# Fitting a helical minibinder to a methionine-rich, acidic surface

The site on this target, a DUF2059 domain-containing protein from Marivita, poses a double chemical problem. Its flexible, oily methionines need shelter from water, while the glutamates and aspartates around them need water or polar partners. Everything said here about binding, structures and outcomes alike, comes from computational prediction rather than measurement.

Target sequence: MKHVLSIVLFVTLPISALAETQLERLETISEQMTSGMFEAMIRMVEKEGGNPAPLRDAIPDSTWNDVYRDAGACLLDRYTNASSASVVDDMLDRMEAFIPQIAEMDLETMEEDTDFLPEGISEEFSLQVNSECGLTNLMMERMEESGFMAAMMQSMMEIDAQ

Starting minibinder: NEEVAELLEEFVELFEKVVEVADELPYDPEVKALLFALFFFYMMGMRKVRRNAGDDEGVARILRRAIRRLRPIYRELVRALERKRRRRRRR

Predicted structure:
């Protein structure tokens, strides 16, 4: 009886508790990339002579809630249907590898090719999926709510003025 | 330099096309997000061009990259316009 109970406990441990799902990976990667991209934009504004403090005070929350998780699941489904689960794994690997490069991003590198879209997945498809799954709207709502949109538009106008 | 002039003309024309499409879709979150991305790329792209004046190869490279980034944004704005026109017709 003791051996049966021990075997049942080990067998009933969910494999998903021992391995990160694609959705859990995407959530972690997205939070890190989003936070890093806001910091990169602020650094570029500061380097061009803008005041970074209003922007830093308005950085949107990058964490996922259940609504964001539903949007992320929609995104993964769309990428999987257009390719495969192994292509999605490759994309997640590339996105994760890109995160430390965001810390070094500046005006000279901001438009260089991002190497996280796998073969057969275009930037155009990526934008379309973000919009159709509602991620674009969700992020915009957070940026407006935090005041980041207003702060960035003010900073860009001030930079353009001189 | 003839290549730089052609690329700059293409960049400006693409931006103008985006503004024209966006006038039909003002003030919703999807359009605002796409316009935000577009203004950021345009403003920072033009500053890169000004900082690299006199380096024709560098300016050409910057302009080619900016155009490549702007074109998908323009196409998505056009799709957003068509989706909203369909919703209006179905109401």
């Amino acid at each position: 009886m003791k051996h049966v109970l021990s075997i049942v406990l080990f067998v009933t441990l969910p494999i998903s508790a021992l391995a990160e799902t694609q959705l859990e990976r995407l959530e972690t990667i997205s939070e890190q990339m989003t936070s890093g991209m806001f910091e990169a934009m602020i650094r570029m504004v500061e380097k061009e002579g803008g005041n970074p403090a209003p922007l830093r005070d308005a950085i949107p929350d990058s964490t996922w809630n259940d609504v964001y998780r539903d949007a992320g699941a929609c995104l993964l489904d769309r990428y999987t249907n257009a390719s495969s689960a192994s292509v999605v794994d490759d994309m997640l690997d590339r996105m994760e590898a890109f995160i430390p490069q965001i810390a070094e991003m500046d005006l000279e590198t901001m438009e260089e090719d991002t190497d996280f879209l796998p073969e057969g997945i275009s930037e155009e498809f990526s934008l379309q999926v973000n919009s159709e799954c509602g991620l674009t709207n969700l992020m915009m709502e957070r940026m407006e709510e935090s005041g980041f949109m207003a702060a960035m538009m003010q900073s860009m106008m001030e930079i353009d003025a001189q | 330099n003839e290549e730089v002039a052609e690329l700059l003309e293409e960049f400006v024309e693409l931006f103008e096309k985006v503004v024209e499409v966006a006038d039909e879709l003002p003030y919703d979150p999807e359009v605002k997000a796409l316009l935000f991305a577009l203004f950021f790329f345009y403003m920072m792209g033009m500053r890169k061009v000004r900082r690299n004046a006199g380096d024709d190869e560098g300016v050409a490279r910057i302009l080619r990259r900016a155009i490549r980034r702007l074109r998908p944004i323009y196409r998505e704005l056009v799709r957003a316009l068509e989706r909203k026109r369909r919703r209006r017709r179905r109401r």

The 91-residue binder meets the target through its second and third helices. Each step applies one or more mutations to the reference, meaning the best design so far, which is at first the starting sequence.

## The methionine cluster and its acidic border

How does E30D + F40Y + R69K fare? It ranks worse than the reference. Before the change, binder Phe40 in helix 2 nestles among target Met41, Met44, Met152 and Met156, while binder Glu30 hydrogen-bonds to target Ser131 and Asn137. Binder Arg69 in helix 3 only grazes the target. The mutant cannot be placed reliably. A tyrosine hydroxyl may sit poorly among methionines, but the three mutations cannot be judged separately.

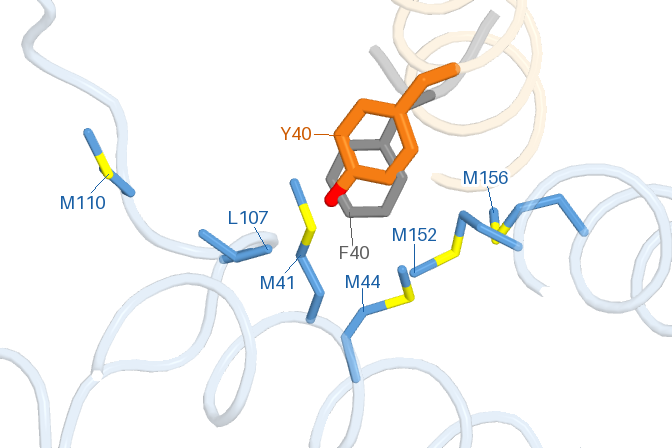
F40Y is shown with the old side chain in gray, the new one in orange, and target residues including Met41, Met44, Met152 and Met156 in blue. Each close-up shows one of several predicted models, with close polar atoms joined by dashes; only those that persist from model to model count as bonds in the text.

What does the charge reversal R47E do in helix 2? Predicted affinity falls. Binder Arg47 forms a salt bridge with target Glu48 and leans against target Ile159. No dependable arrangement emerges for the mutant, but a glutamate here would presumably turn attraction into repulsion.

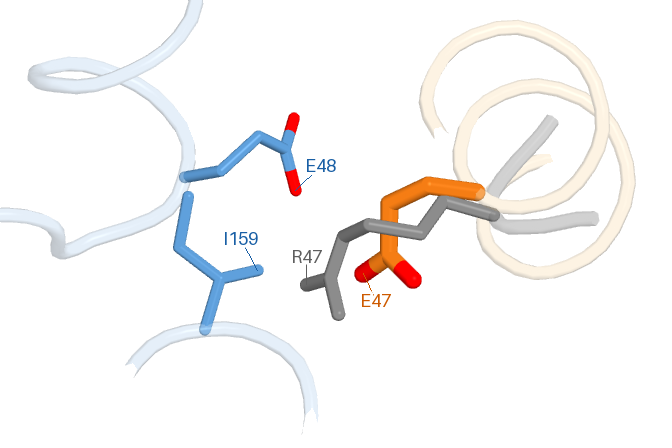
R47E is shown beside target Glu48 and Ile159.

Where does P72I, in helix 3, leave the design? It scores about level with the reference and is not kept. Binder Pro72 rests on target Glu124, and isoleucine reaches target Glu123 as well. Binder Met44 gains contact with target Met156, and binder Arg69 pairs with target Asp113, while binder Lys48 loses its hydrogen bond to the backbone of target Leu107. These shifts may roughly cancel.

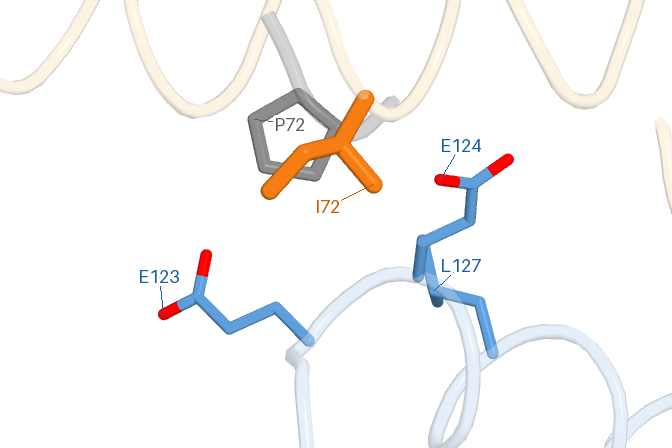
P72I is shown with target Glu123, Glu124 and Leu127.

What comes of K48M + N52D + R65K? The combination is predicted to be harmless, with no clear gain, so the reference stands. Binder Met48 lies against target Leu107 and Glu108, giving up the lysine's hydrogen bond and its salt bridge to target Glu111. Binder Lys65 preserves the arginine's pairing with target Glu112. Binder Asn52 has no stable partner, whereas aspartate brings negative charge near target Glu108, which could offset any benefit from the methionine.

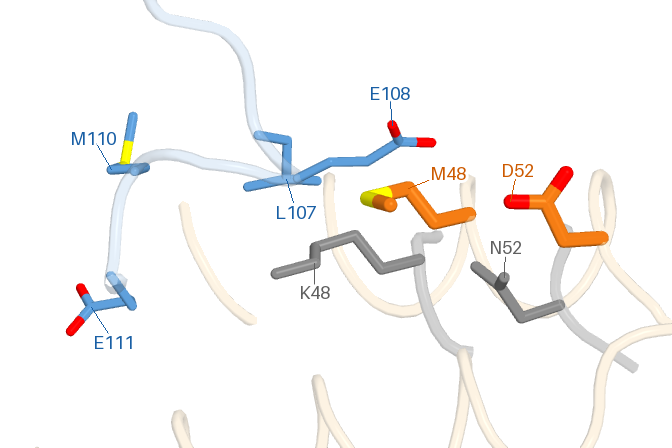
K48M + N52D is shown with target Leu107, Glu108, Met110 and Glu111.

How does the design respond to F40L? It scores below the reference, and its position on the target becomes uncertain. Leucine is still hydrophobic, but it is smaller than phenylalanine and lacks the flat ring that interacts well with methionine sulfur. The result suggests that the target's methionine cluster asks for size and shape as well as oiliness.

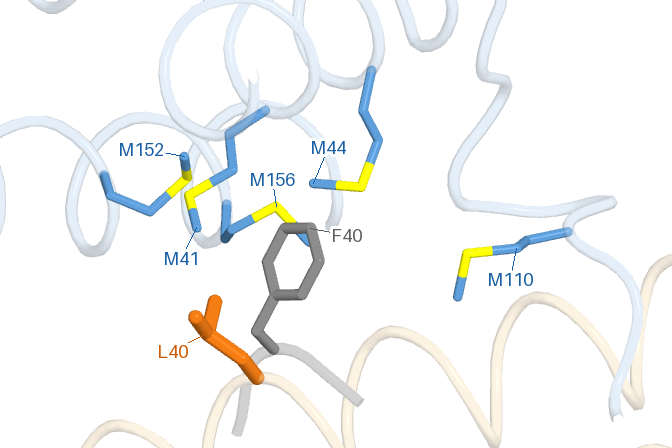
F40L is shown among target Met41, Met44, Met110, Met152 and Met156.

What is the effect of R51K in helix 2? It is predicted to diminish binding. Binder Arg51 pairs with target Glu48 and touches target Leu107, while the lysine variant yields no trustworthy complex. Since the charge is unchanged, arginine's reach or its broad, hydrogen-bonding guanidinium group probably matters.

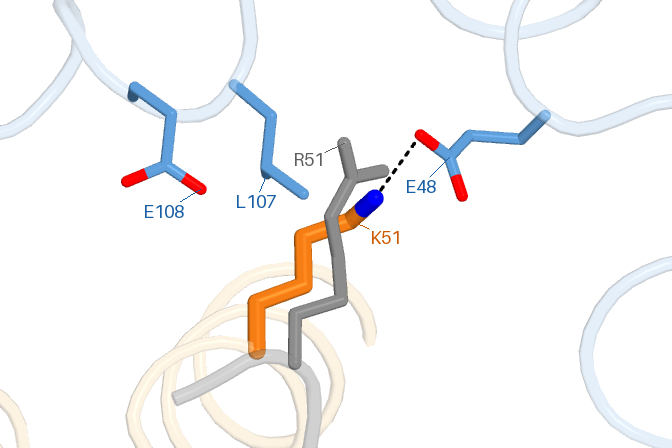
R51K is shown near target Glu48, Leu107 and Glu108.

How does P29I + F40M + K48M compare? It ranks worse, with no reliable placement from which to read new contacts. The step alters three parts of helix 2: Pro29 against target Asn137, Phe40 in the methionine cluster, and Lys48 against target Leu107. Losing the aromatic ring is a plausible cause given F40L, though this step does not isolate it.

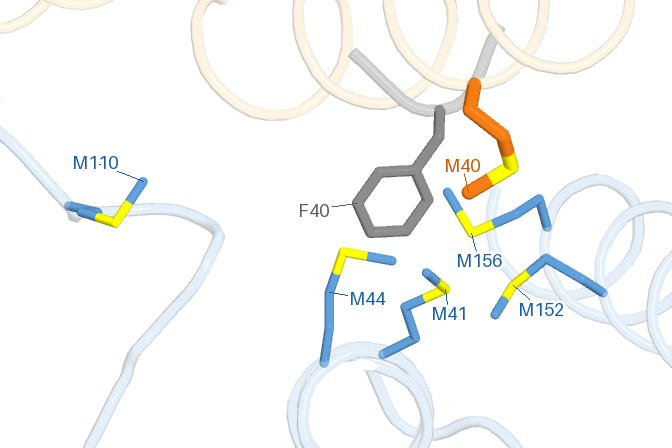
F40M is shown with target Met41, Met44, Met110, Met152 and Met156.

## The target loop and the hydrophobic contacts

What happens with K48L? Predicted affinity rises sharply, and this design becomes the reference. Binder Leu48 lies against Leu107 and Glu108 in a target loop, dropping the lysine's salt bridge and hydrogen bond. Around it, binder Arg51 gains a salt bridge and binder Asn52 a hydrogen bond, both to target Glu108, and binder Arg65 hydrogen-bonds to the backbone of target Leu107.

A compact nonpolar side chain seems to seat the loop where its polar neighbors can reach it. Methionine touches the same loop residues, but appears only alongside other mutations, so its own effect is unknown.

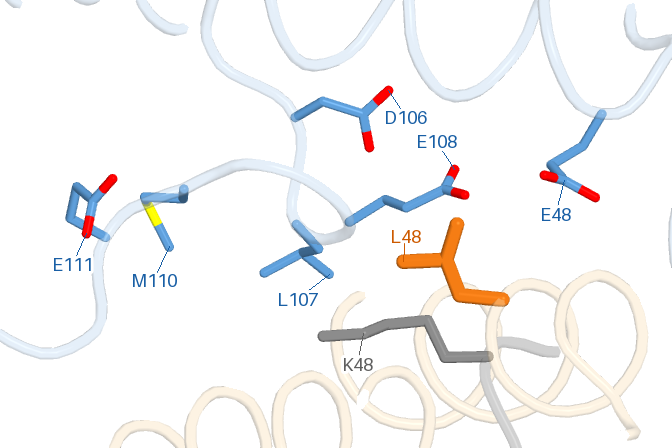
K48L is shown with target residues including Leu107, Glu108, Met110 and Glu111.

With Leu48 carried forward, what does F36I do? The design scores far below the reference. Binder Phe36 in helix 2 sits among target Met41, Met143, Met149 and Met152, and the mutant finds no convincing bound position. Isoleucine, shorter and branched near the backbone, probably cannot fill the space that the ring occupies.

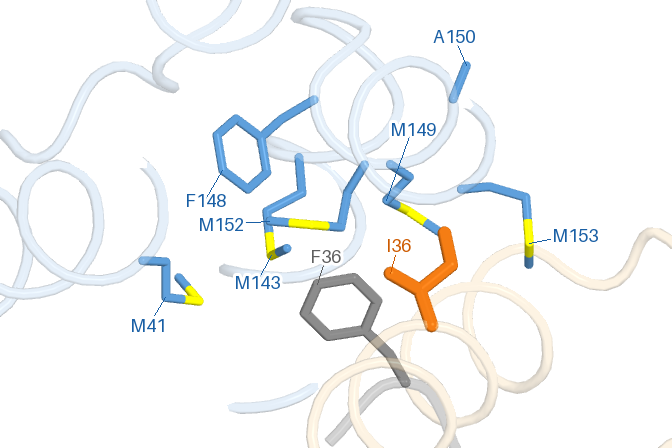
F36I is shown among target residues including Met41, Met143, Met149 and Met152.

How does I73V, in helix 3, turn out? It is predicted to be harmful. Binder Ile73 only brushes target Leu127, and valine makes no lasting contact. Binder Glu76 also loses touch with that leucine, and binder Asn52 loses its bond to target Glu108, although binder Met44 gains contact with target Val45. A marginal residue may thus help to position others.

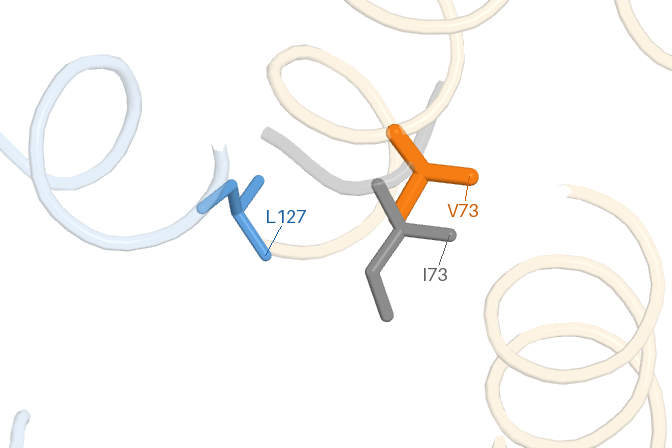
I73V is shown beside target Leu127.

What follows from F40L + R64K + E76Q? Predicted affinity falls. Of the target methionines around the original ring, binder Leu40 keeps only Met152. In helix 3, binder Lys64 lacks the arginine's salt bridge to target Glu112, and binder Gln76 stays on target Leu127 but loses the glutamate's hydrogen bond to target Gln128. Any of these losses could contribute, and new nonpolar contacts elsewhere apparently do not make up for them.

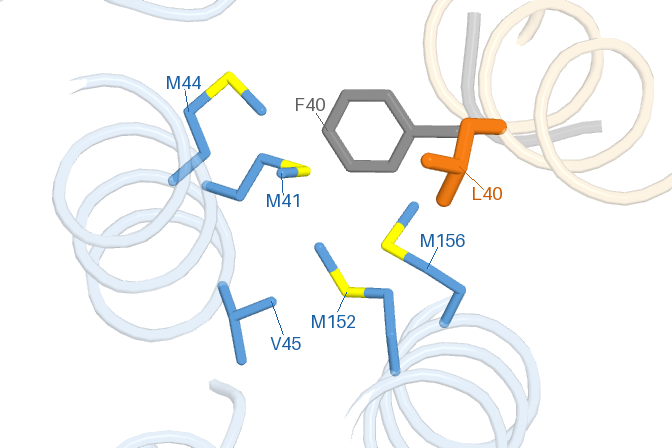
F40L is shown with target Met41, Met44, Val45, Met152 and Met156.

Where does R65W rank? It ranks worse than the reference. From helix 3, binder Arg65 hydrogen-bonds to the backbone of target Leu107, Glu108 and Met110 and lies along target Met110, Glu111 and Glu112. Tryptophan retains only a contact with that methionine. Its rigid ring, with a single donor, seems a poor substitute for a flexible side chain that can engage several carbonyls.

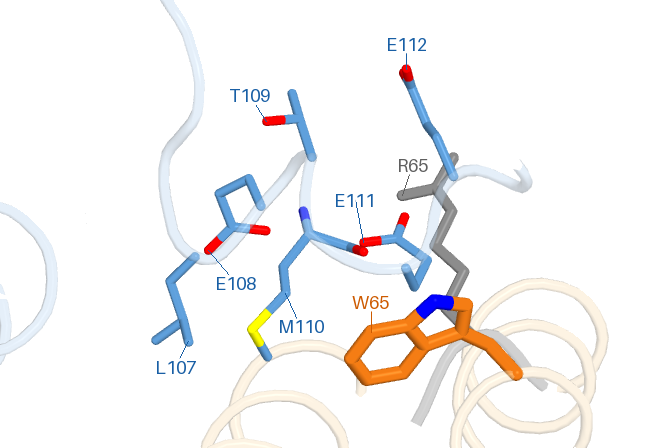
R65W is shown against target residues Leu107 through Glu112.

## Helix 2 and its neighbors in helix 3

What does A33G + R47H + N52E bring? It is predicted to diminish binding greatly, and the binder shifts on the target. Binder Gly33 keeps little of the alanine's contact with target Met140. Binder His47 holds target Glu48 by a hydrogen bond in place of a salt bridge, and binder Glu52 sets a like charge beside target Glu108, the asparagine's former partner. All three changes look unfavorable, despite a new salt bridge from binder Arg50 to target Asp160, but their shares are unknown.

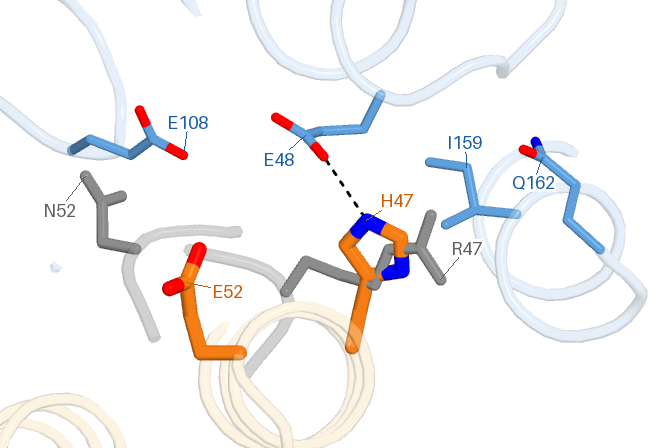
R47H + N52E is shown with target Glu48, Glu108, Ile159 and Gln162.

How does F39L affect the design? It scores below the reference. Binder Leu39 touches target Met153 and Met156 just as the phenylalanine does, so the local contacts do not explain the result. The cost may be indirect: binder Pro29 leaves target Asn137, and binder Asn52 and Glu76 lose their hydrogen bonds, even as binder Met44 gains nonpolar contacts.

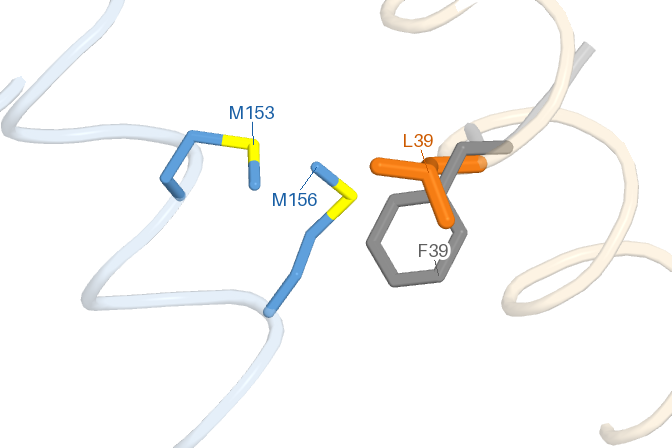
F39L is shown beside target Met153 and Met156.

What is the result of M44Y? Predicted affinity falls steeply. Binder Met44 fits against the target's own Met44 and Glu48, and the tyrosine variant cannot be positioned with confidence. This spot may need a side chain that bends to fit, leaving little room for a stiff ring with a polar tip.

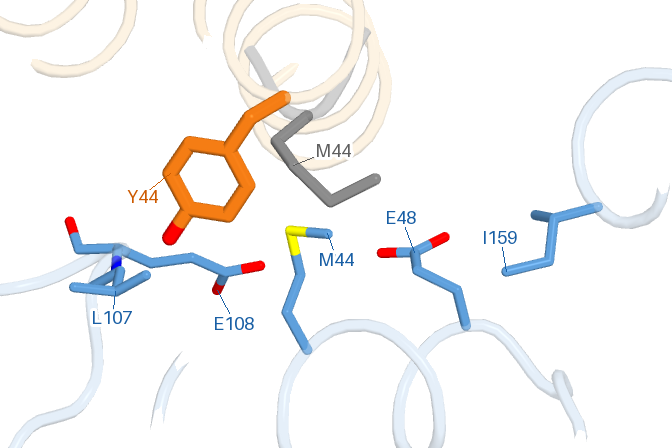
M44Y is shown with target Met44, Glu48, Leu107, Glu108 and Ile159.

How does E30Q + N52L + R65L perform? It ranks far worse, and no reliable complex is predicted. In the reference, binder Glu30 rests on target Ser131 and Thr136, while binder Asn52 and Arg65 hydrogen-bond to the target loop. Leucine side chains cannot make those bonds, which is a likely explanation, although a contribution from E30Q cannot be excluded.

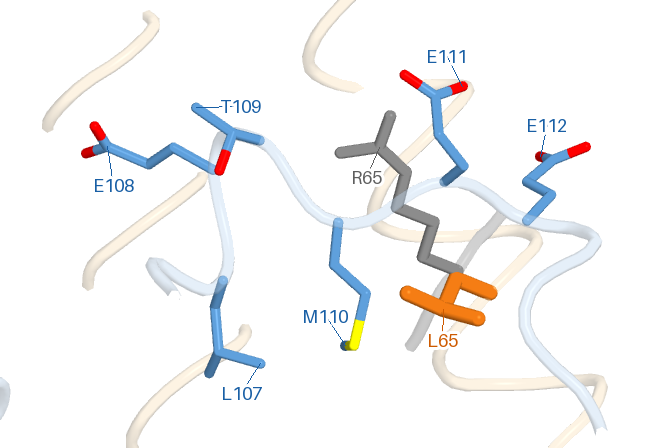
R65L is shown alongside target residues Leu107 through Glu112.

What does L34Y + F41L + A66L do? It is predicted to boost binding and becomes the reference. Binder Tyr34 grazes target Leu127 and Ser131, and binder Leu66 grazes target Leu107, where neither predecessor has a stable contact. Binder Leu41 touches that target leucine more lightly than phenylalanine does. Elsewhere, binder Phe39 and Arg75 lose close packing against target Met156 and Glu124, respectively. These contacts do not account for the gain, and no single mutation can take the credit.

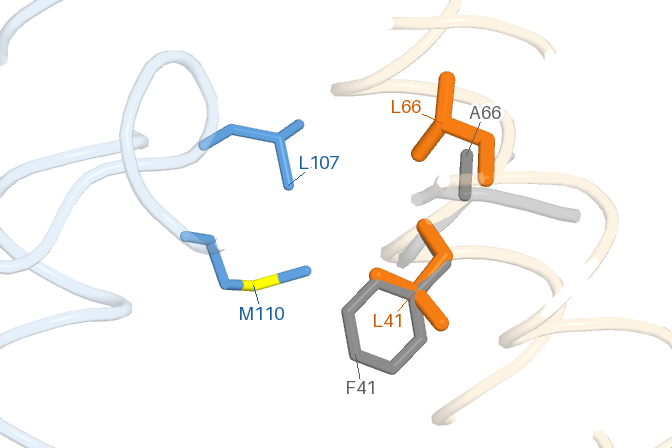
F41L + A66L is shown with target Leu107 and Met110.

## The whole interface

The best design overall carries L34Y + F41L + K48L + A66L. It scores far above the start, and its interface is predicted with confidence.

Final sequence: NEEVAELLEEFVELFEKVVEVADELPYDPEVKAYLFALFFLYMMGMRLVRRNAGDDEGVARILRRLIRRLRPIYRELVRALERKRRRRRRR

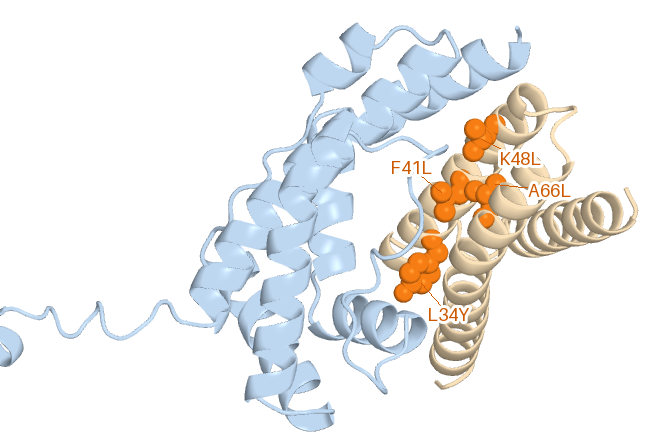
The final complex is shown with the target in pale blue, the binder in pale orange, and the side chains that differ from the start as orange spheres.

The predictions favor a hydrophobic face on binder helix 2, with phenylalanines at 36, 39 and 40 toward the target's methionines and a flexible methionine at 44. At binder position 48 they favor leucine against the target loop, the one gain traced to a single mutation. Tyr34, Leu41 and Leu66 in the binder are favored as a set.

Around that face, the favored design offers specific polar partners. Binder Arg47 and Arg51 pair with target Glu48, and binder Arg51, Asn52 and Arg65 all engage target Glu108. Further out, binder Lys32, Arg69 and Arg75 meet target Glu144, Glu123 and Glu124, though no step isolates those pairs.

The predictions disfavor shrinking the binder's three methionine-facing rings or Ile73, placing tyrosine at 44 or tryptophan at 65, and exchanging arginine for lysine at 51. They also argue against setting an acidic side chain opposite the target's glutamates, most clearly at binder position 47.